# Side-chain changes in a minibinder against a NIPSNAP domain-containing protein

Target, a NIPSNAP domain-containing protein: MITCHLKYVIDPYQLPAFEAYGKLWIDLVNRMGGVHHGYFLPSEGANNIAYALFSFESLAAYEQYRTASQTDPECIAAFALAEQQRFILSYERSFLRPMLG

Starting minibinder, 89 residues: GLSEGERARRAKRKEELAERFAKALKKRTTKSEESIAVMALAVYGAAATDDPDEREKNIKILGIFGFSRKQYEDLVKDNSDIAAEAKAN

Computed backbone of the complex, before any changes:
């Protein structure tokens, strides 16, 4: 089991767009062999930092998911929306060993 | 550039207009609510821009969800007040 941790720097004036993007990705990851643990949006403190966590059985499974996402229509639409509307300014991706319970 | 106050006002208006487009879209597609929310942002992006290239990129996003250019044009025609507000924002 491997967990992907994403730290997003977002445009704080486009948080609703980022939320729509995230809700779609929860479904996309779950149907493509992952387990999405959710998005964590700005609340107190910084207004432009968000996190996402999702897991796959292995790095190999993650790489298969990434490859499939390049041809999945809804993944392509989500990537295009983020590029067009520029609500994600940057991100950092890390891979961690989960201890979920 | 825009002041923080003006950016906040434009962001709130975009959110409101996207929600109105989402309601209009629900009448014209069977896609999930999550997909409709993304489609509504693309409708807003296409309606709000003066740049033909930017408009076409947003219309292409709609096409991925099975929502044709004609369906987009009909939606905007039938909701011309919302489209005008988006362009003004």
């Amino acid at each position: 089991m491997i967990t992907c941790h994403l730290k997003y720097v977002i445009d704080p004036y486009q948080l609703p767009a980022f939320e729509a993007y995230g809700k779609l990705w929860i479904d996309l990851v779950n149907r493509m062999g992952g387990v999405h643990h959710g998005y964590f949006l700005p609340s107190e403190g910084a207004n432009n930092i968000a996190y996402a966590l999702f897991s796959f059985e292995s790095l190999a499974a993650y790489e298969q998911y990434r490859t499939a996402s390049q041809t999945d229509p809804e993944c392509i639409a989500a990537f295009a929306l983020a590029e067009q509307q520029r609500f994600i300014l940057s991100y950092e991706r890390s891979f961690l060993r989960p201890m979920l319970g | 550039g825009l002041s923080e106050g003006e950016r906040a006002r434009r962001a709130k208006r975009k959110e409101e207009l996207a929600e109105r487009f989402a309601k209009a879209l629900k009448k014209r597609t069977t896609k999930s609510e999550e997909s409709i929310a993304v489609m509504a942002l693309a409708v807003y992006g296409a309606a709000a821009t003066d740049d033909p290239d930017e408009r076409e990129k947003n219309i292409k996003i709609l096409g991925i969800f099975g929502f044709s250019r004609k369906q987009y044009e009909d939606l905007v025609k039938d909701n011309s007040d919302i489209a005008a507000e988006a362009k003004a924002n």

The target site comprised two helical stretches, Pro16 to Asp27 and Pro73 to Gln85, and a loop carrying Asp11, Tyr13 and Gln14. Binder helix 1 lay against the loop, while helices 2 and 3 covered a nonpolar patch formed by target Ala17, Ala20, Leu24, Ala77, Ala80 and Leu81.

All structures and outcomes here were computed, not measured. Each round started from the best design so far and was compared with it.

## Round 1: Glu34Pro and Ser35Ala

The predicted verdict on Glu34Pro with Ser35Ala was a gain, and both were carried forward. In binder helix 2, Glu34 had rested against target Lys23 and Leu24, near the like charge of target Asp27. Proline kept the packing without the charge. Ala35 gave up serine's hydrogen bond to target Glu74. Relief of repulsion may have helped, but neither change was tested alone.

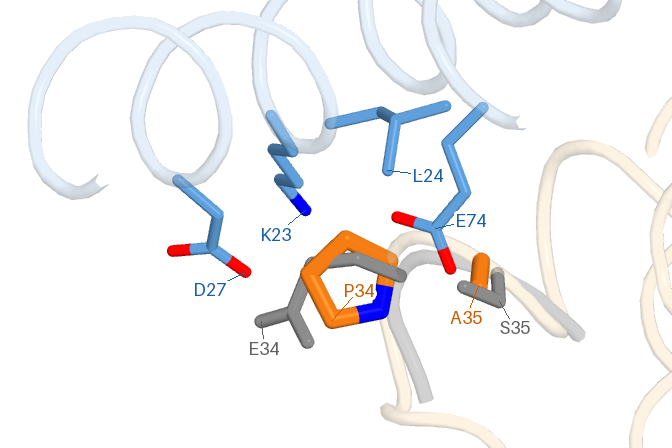
Glu34Pro and Ser35Ala, with old side chains gray, new ones orange, and target Lys23, Leu24, Asp27 and Glu74 blue. In every panel, a dashed line is a polar contact in that particular model; the discussion ignores those that don't recur across predictions.

## Round 2: Ala11Ile and Leu41Tyr

Ala11Ile with Leu41Tyr was expected to weaken the complex, and the pair was dropped. Ile11 in binder helix 1 reached target Pro16 as well as Tyr13, but binder Ala8 lost its contact with that tyrosine. In helix 2, Tyr41 kept target Ala17 and traded Leu81 for Pro16 and Ala20. Either lost contact could have outweighed the new ones.

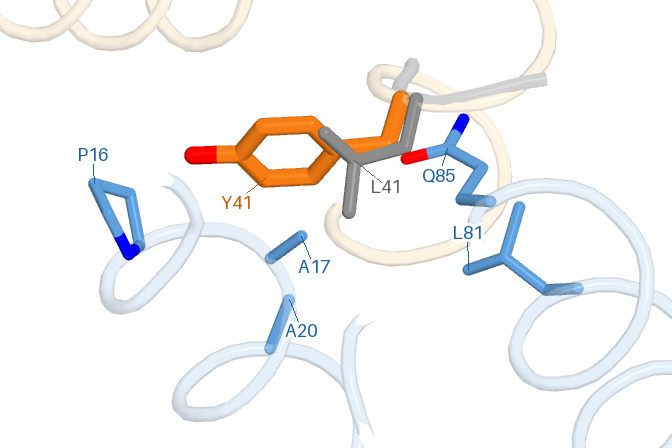
Leu41Tyr with target Pro16, Ala17, Ala20, Leu81 and Gln85.

## Round 3: Pro34Glu and Asp51Ser

Together, Pro34Glu and Asp51Ser decreased the binder's predicted affinity, so neither was kept. The restored glutamate lay against target Lys23 and Leu24 just as proline had, and binder loop position 51 made no lasting target contact in either form. The contacts did not explain the loss.

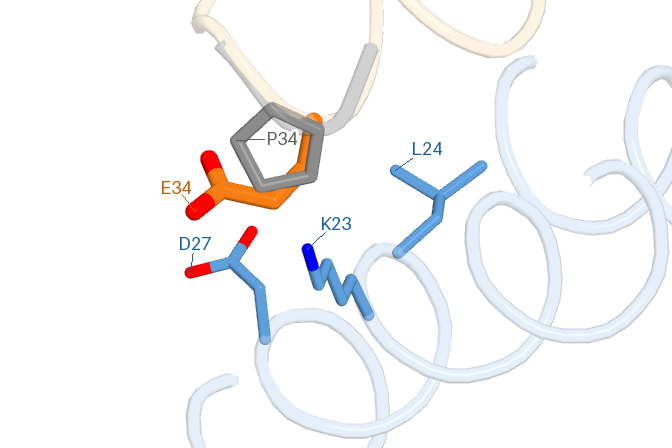
Pro34Glu with target Lys23, Leu24 and Asp27.

## Round 4: Pro34Ser and Asn58Tyr

Per the model, Pro34Ser with Asn58Tyr probably left recognition of the target intact, and the pair was not adopted. Binder Ser34 kept the existing packing and added a hydrogen bond to target Asp27. In helix 3, Tyr58 settled against target Gln84 and Gln85, which asparagine had only grazed. These added contacts brought no clear net benefit.

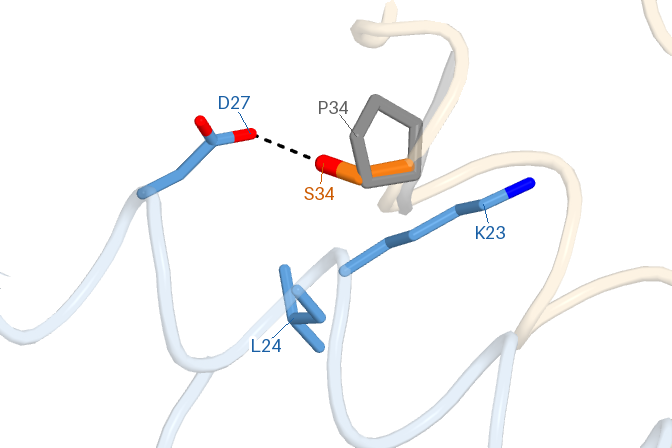
Pro34Ser with target Lys23, Leu24 and Asp27.

## Round 5: Gln71Asp

With Gln71Asp, the binder was predicted to grip about as tightly as the best design so far, which stayed in place. Position 71 sat in binder helix 4, where neither residue steadily touched the target, so the new negative charge presumably had little to act on.

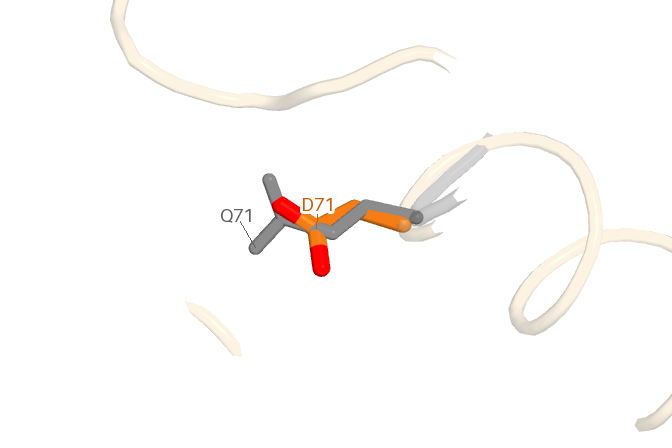
Gln71Asp, with no target residue close enough to be drawn.

## Round 6: Gly45Lys and Glu54Asp

The computed verdict on Gly45Lys with Glu54Asp was a loss, and both were discarded. Lys45 in binder helix 2 only brushed target Gln84 and Gln85. In helix 3, Asp54 formed a hydrogen bond to target Gln84, and binder Asn58 gained one to target Gln85. These contacts did not account for the loss, although hydrogen bonds often yield little when they compete with water.

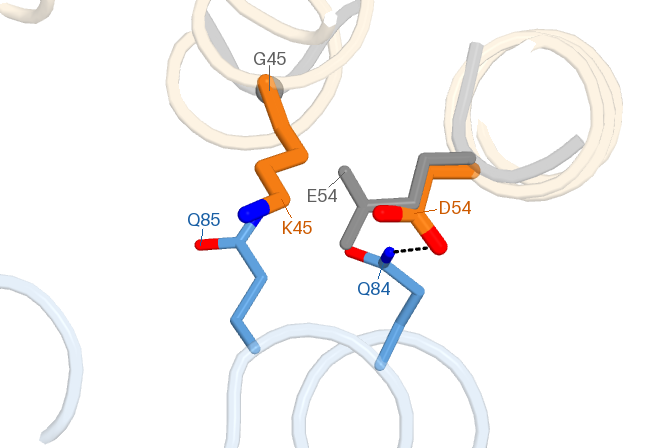
Gly45Lys and Glu54Asp with target Gln84 and Gln85.

## Round 7: Leu41Tyr and Ile61Gly

Leu41Tyr with Ile61Gly was expected to weaken the complex greatly, and the pair was rejected. Binder Leu41 had covered target Ala17 and Leu81, while Ile61 in helix 3 had covered target Ala80 and Leu81. The variant could not be placed reliably on the target, so its contacts were unknown. Altering both of these partners of Leu81 at once may have undermined the nonpolar centre.

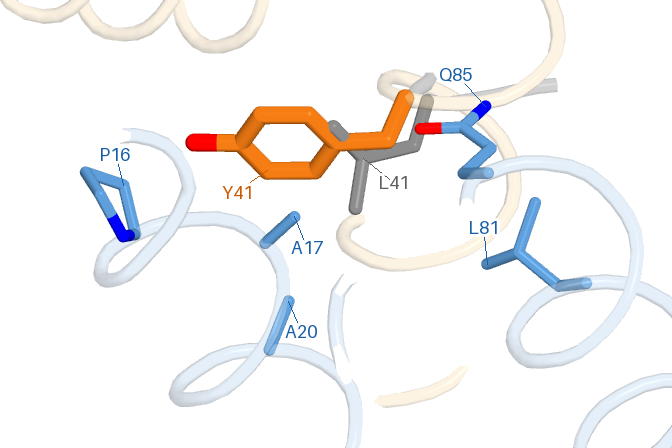
Leu41Tyr with target Pro16, Ala17, Ala20, Leu81 and Gln85.

## Round 8: Pro34Glu and Lys57Gln

Pro34Glu with Lys57Gln did not appreciably alter predicted affinity and was not kept. Binder Glu34 lay against target Lys23, Leu24 and Asp27, bringing like charges together again, while Gln57 in helix 3 lost most of lysine's contact with target Gln84. Glutamate was thus tolerated here, which argued against charge relief as the whole explanation for round 1.

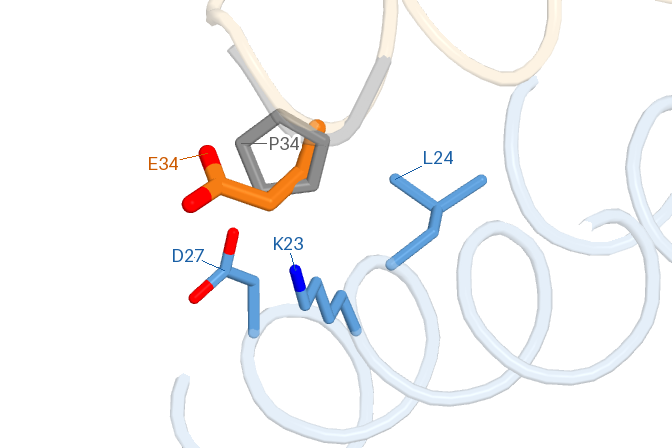
Pro34Glu with target Lys23, Leu24 and Asp27.

## Round 9: Ala42Met

Per the model, Ala42Met probably impaired recognition severely, so alanine stayed. Ala42 in binder helix 2 had sat just within reach of target Leu81 and Gln85. Methionine made only glancing contacts itself, while binder Ile61 lost target Leu81 and binder Ile64 lost target Ala77. The longer side chain likely wedged helix 3 away from the target.

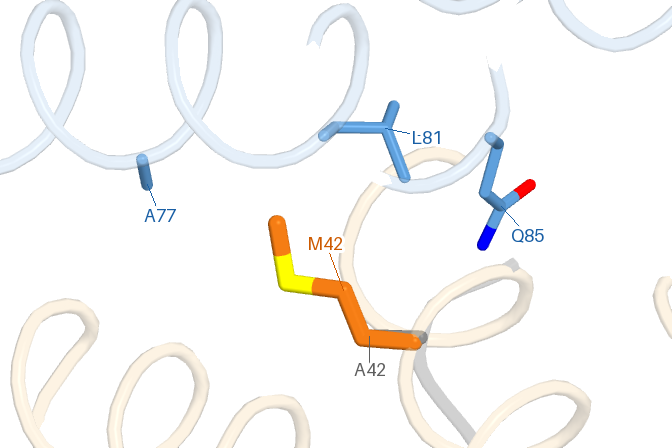
Ala42Met with target Ala77, Leu81 and Gln85.

## Round 10: Lys57Glu

Once Lys57Glu was made, the modelled grip was about as tight as that of the best design so far, and the change was set aside. Binder Lys57 had leaned on target Gln84, which glutamate hardly reached. Tolerance of a charge reversal suggested that this edge contact contributed little.

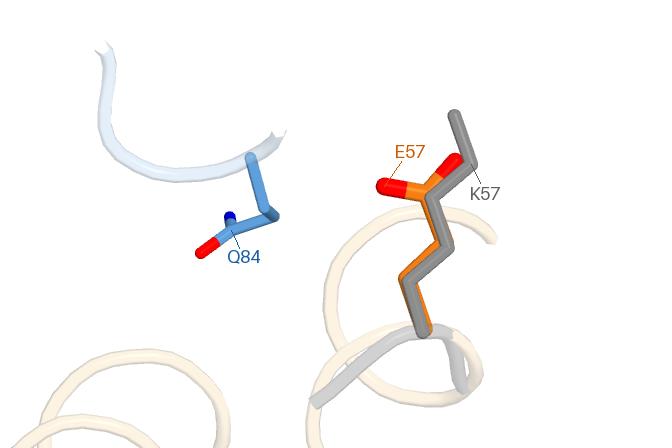
Lys57Glu with target Gln84.

## Round 11: Ala18Val and Phe21Leu

Ala18Val with Phe21Leu came out as a predicted gain, and both were carried forward. Neither position in binder helix 1 had a steady target contact before or after, so the contacts offered no explanation. The pair may have improved the binder's internal packing, but their separate effects were unknown.

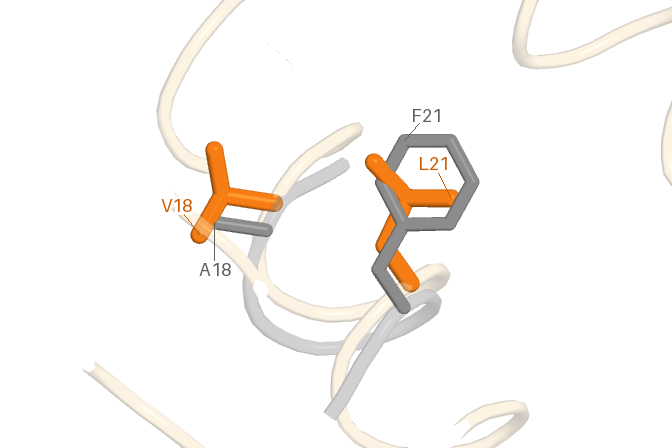
Ala18Val and Phe21Leu, with no target residue close enough to be drawn.

## Round 12: Ala11Phe

Ala11Phe was expected to leave the strength of the complex about unchanged and was not adopted. The binder's new ring kept alanine's contact with target Tyr13 and extended to target Gln14. There was evidently room for an aromatic side chain, but no clear reward for it.

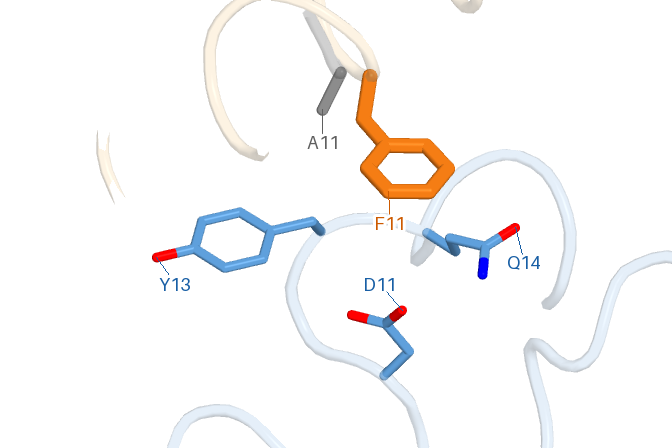
Ala11Phe with target Asp11, Tyr13 and Gln14.

## Round 13: Lys14Glu and Asn58Tyr

Lys14Glu with Asn58Tyr left predicted affinity much the same, and neither was retained. In binder helix 1, Lys14 had only skimmed target Gln14 and Gln85, and glutamate made no steady contact. Binder Tyr58 again lay against target Gln84 and Gln85, while the backbone hydrogen bond between binder Leu41 and target Gln85 disappeared. Gains and losses may have cancelled, or all been minor.

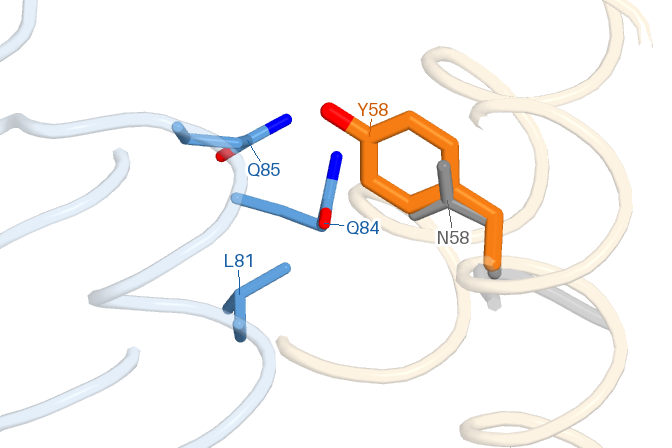
Asn58Tyr with target Leu81, Gln84 and Gln85.

## Round 14: Glu4Arg and Ala11Val

According to the model, Glu4Arg with Ala11Val probably impaired recognition badly, and both were dropped. Glu4 in binder helix 1 had hydrogen-bonded to target Tyr13, which arginine scarcely touched. Binder Val11 still contacted that tyrosine. The lost bond was a plausible cause, but branched valine also suits a helix less well than alanine, and the two effects were not separated.

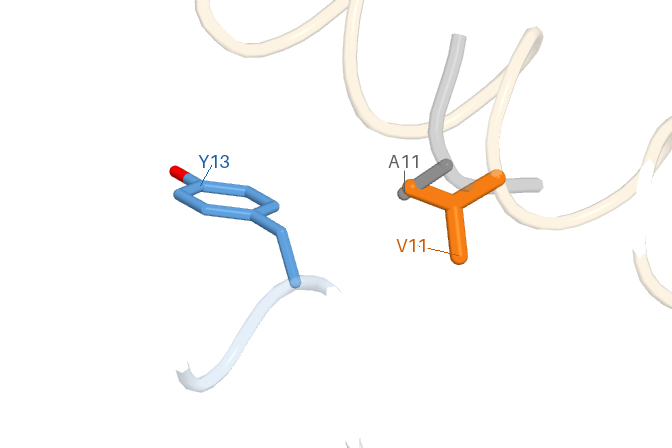
Ala11Val with target Tyr13.

## Round 15: Ala8Ile

With Ala8Ile, the binder was predicted to hold on about as tightly as the best design so far, so alanine remained. Isoleucine turned a light touch between binder helix 1 and target Tyr13 into fuller packing. As in round 12, extra nonpolar surface against this loop seemed to add little.

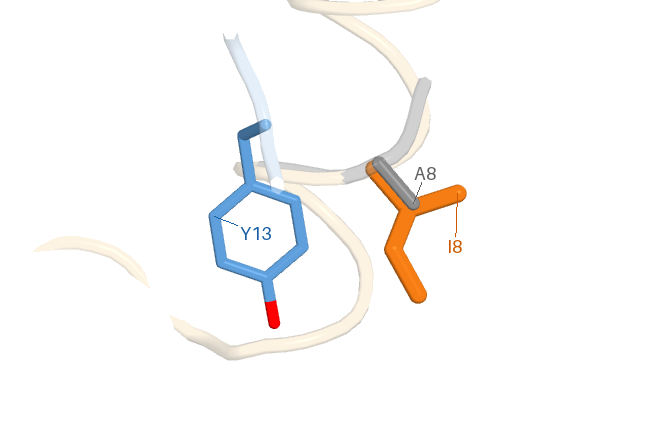
Ala8Ile with target Tyr13.

## Round 16: Arg7Trp and Ala11Trp

The predicted verdict on Arg7Trp with Ala11Trp was a large loss, and the pair was rejected. In binder helix 1, Trp7 kept arginine's contact with target Tyr13 but lost its salt bridge to target Asp11. Binder Trp11 touched target Tyr13 and Gln14, as the tolerated phenylalanine had. That pointed toward the missing salt bridge, although crowding by two bulky rings could not be excluded.

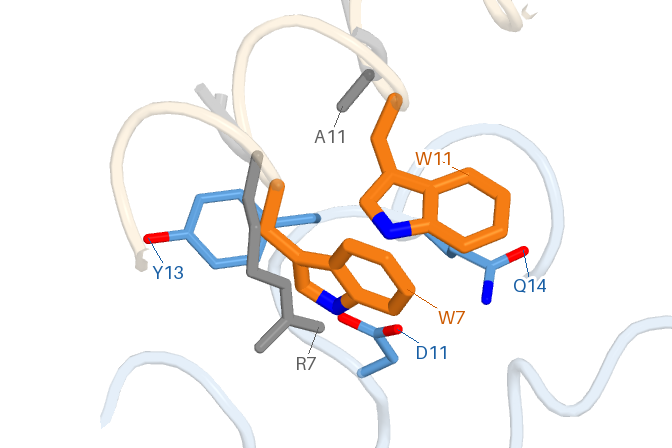
Ala11Trp and Arg7Trp with target Asp11, Tyr13 and Gln14.

## Round 17: Ile64Gly

Ile64Gly was expected to strengthen the complex and was kept. Ile64 in binder helix 3 had rested on target Pro73 and Ala77, which glycine only grazed. Elsewhere, binder Lys31 gained a salt bridge to target Glu74, binder Ile61 reached target Ala77, and binder Phe65 reached target Leu24. Removing the side chain probably let the surrounding surfaces settle closer together.

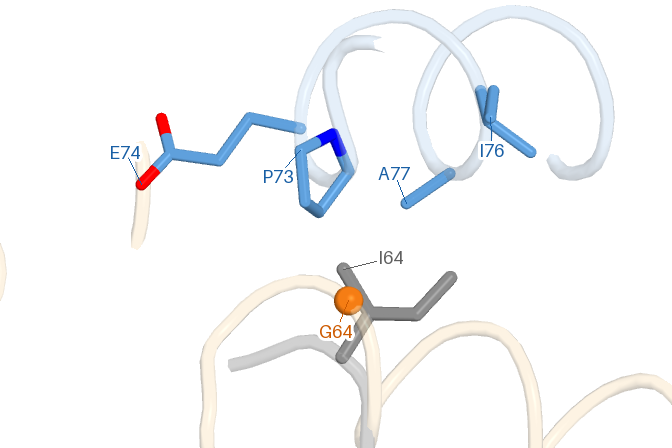
Ile64Gly with target Pro73, Glu74, Ile76 and Ala77.

## The final design: Ala18Val, Phe21Leu, Glu34Pro, Ser35Ala and Ile64Gly

The best design overall came from round 17 and included the changes from rounds 1 and 11. It was predicted to be far better than the starting binder, with a confidently modelled interface.

Final sequence: GLSEGERARRAKRKEELVERLAKALKKRTTKSEPAIAVMALAVYGAAATDDPDEREKNIKILGGFGFSRKQYEDLVKDNSDIAAEAKAN

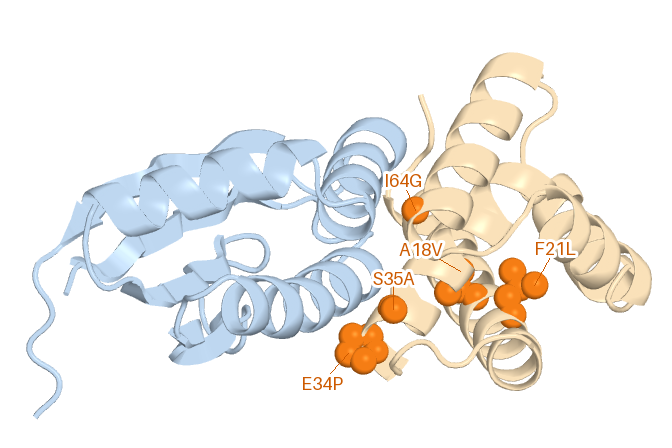
The whole final complex, with the target pale blue, the binder pale orange, and side chains that differ from the start as orange spheres.

## What this target wants from a binder

The predictions favored a closely fitted nonpolar centre. Binder Val38, Leu41 and Ile61 surrounded target Leu81 with aliphatic side chains, while binder Phe65 and Pro34 helped cover target Leu24. Beside them, small residues did better: alanine over methionine at binder position 42, and glycine over isoleucine at 64. Binder Pro34 with Ala35, and Val18 with Leu21 away from the interface, were supported only as pairs.

Around that centre, the favored design joined binder Arg7 to target Asp11 and binder Lys31 to target Glu74 through salt bridges. Binder Glu4 hydrogen-bonded to target Tyr13, against which alanines at binder positions 8 and 11 were sufficient. Binder positions 57 and 71 tolerated the changes tried.

The clearest thing to avoid was bulk at binder position 42. With less certainty, because the changes came in pairs, the predictions also discouraged replacing binder Glu4 or Arg7, putting tyrosine at 41, or removing the side chain at 61. Extra contacts at the rim brought no clear predicted benefit, so the models favored preserving the polar anchors and leaving the nonpolar centre room to close.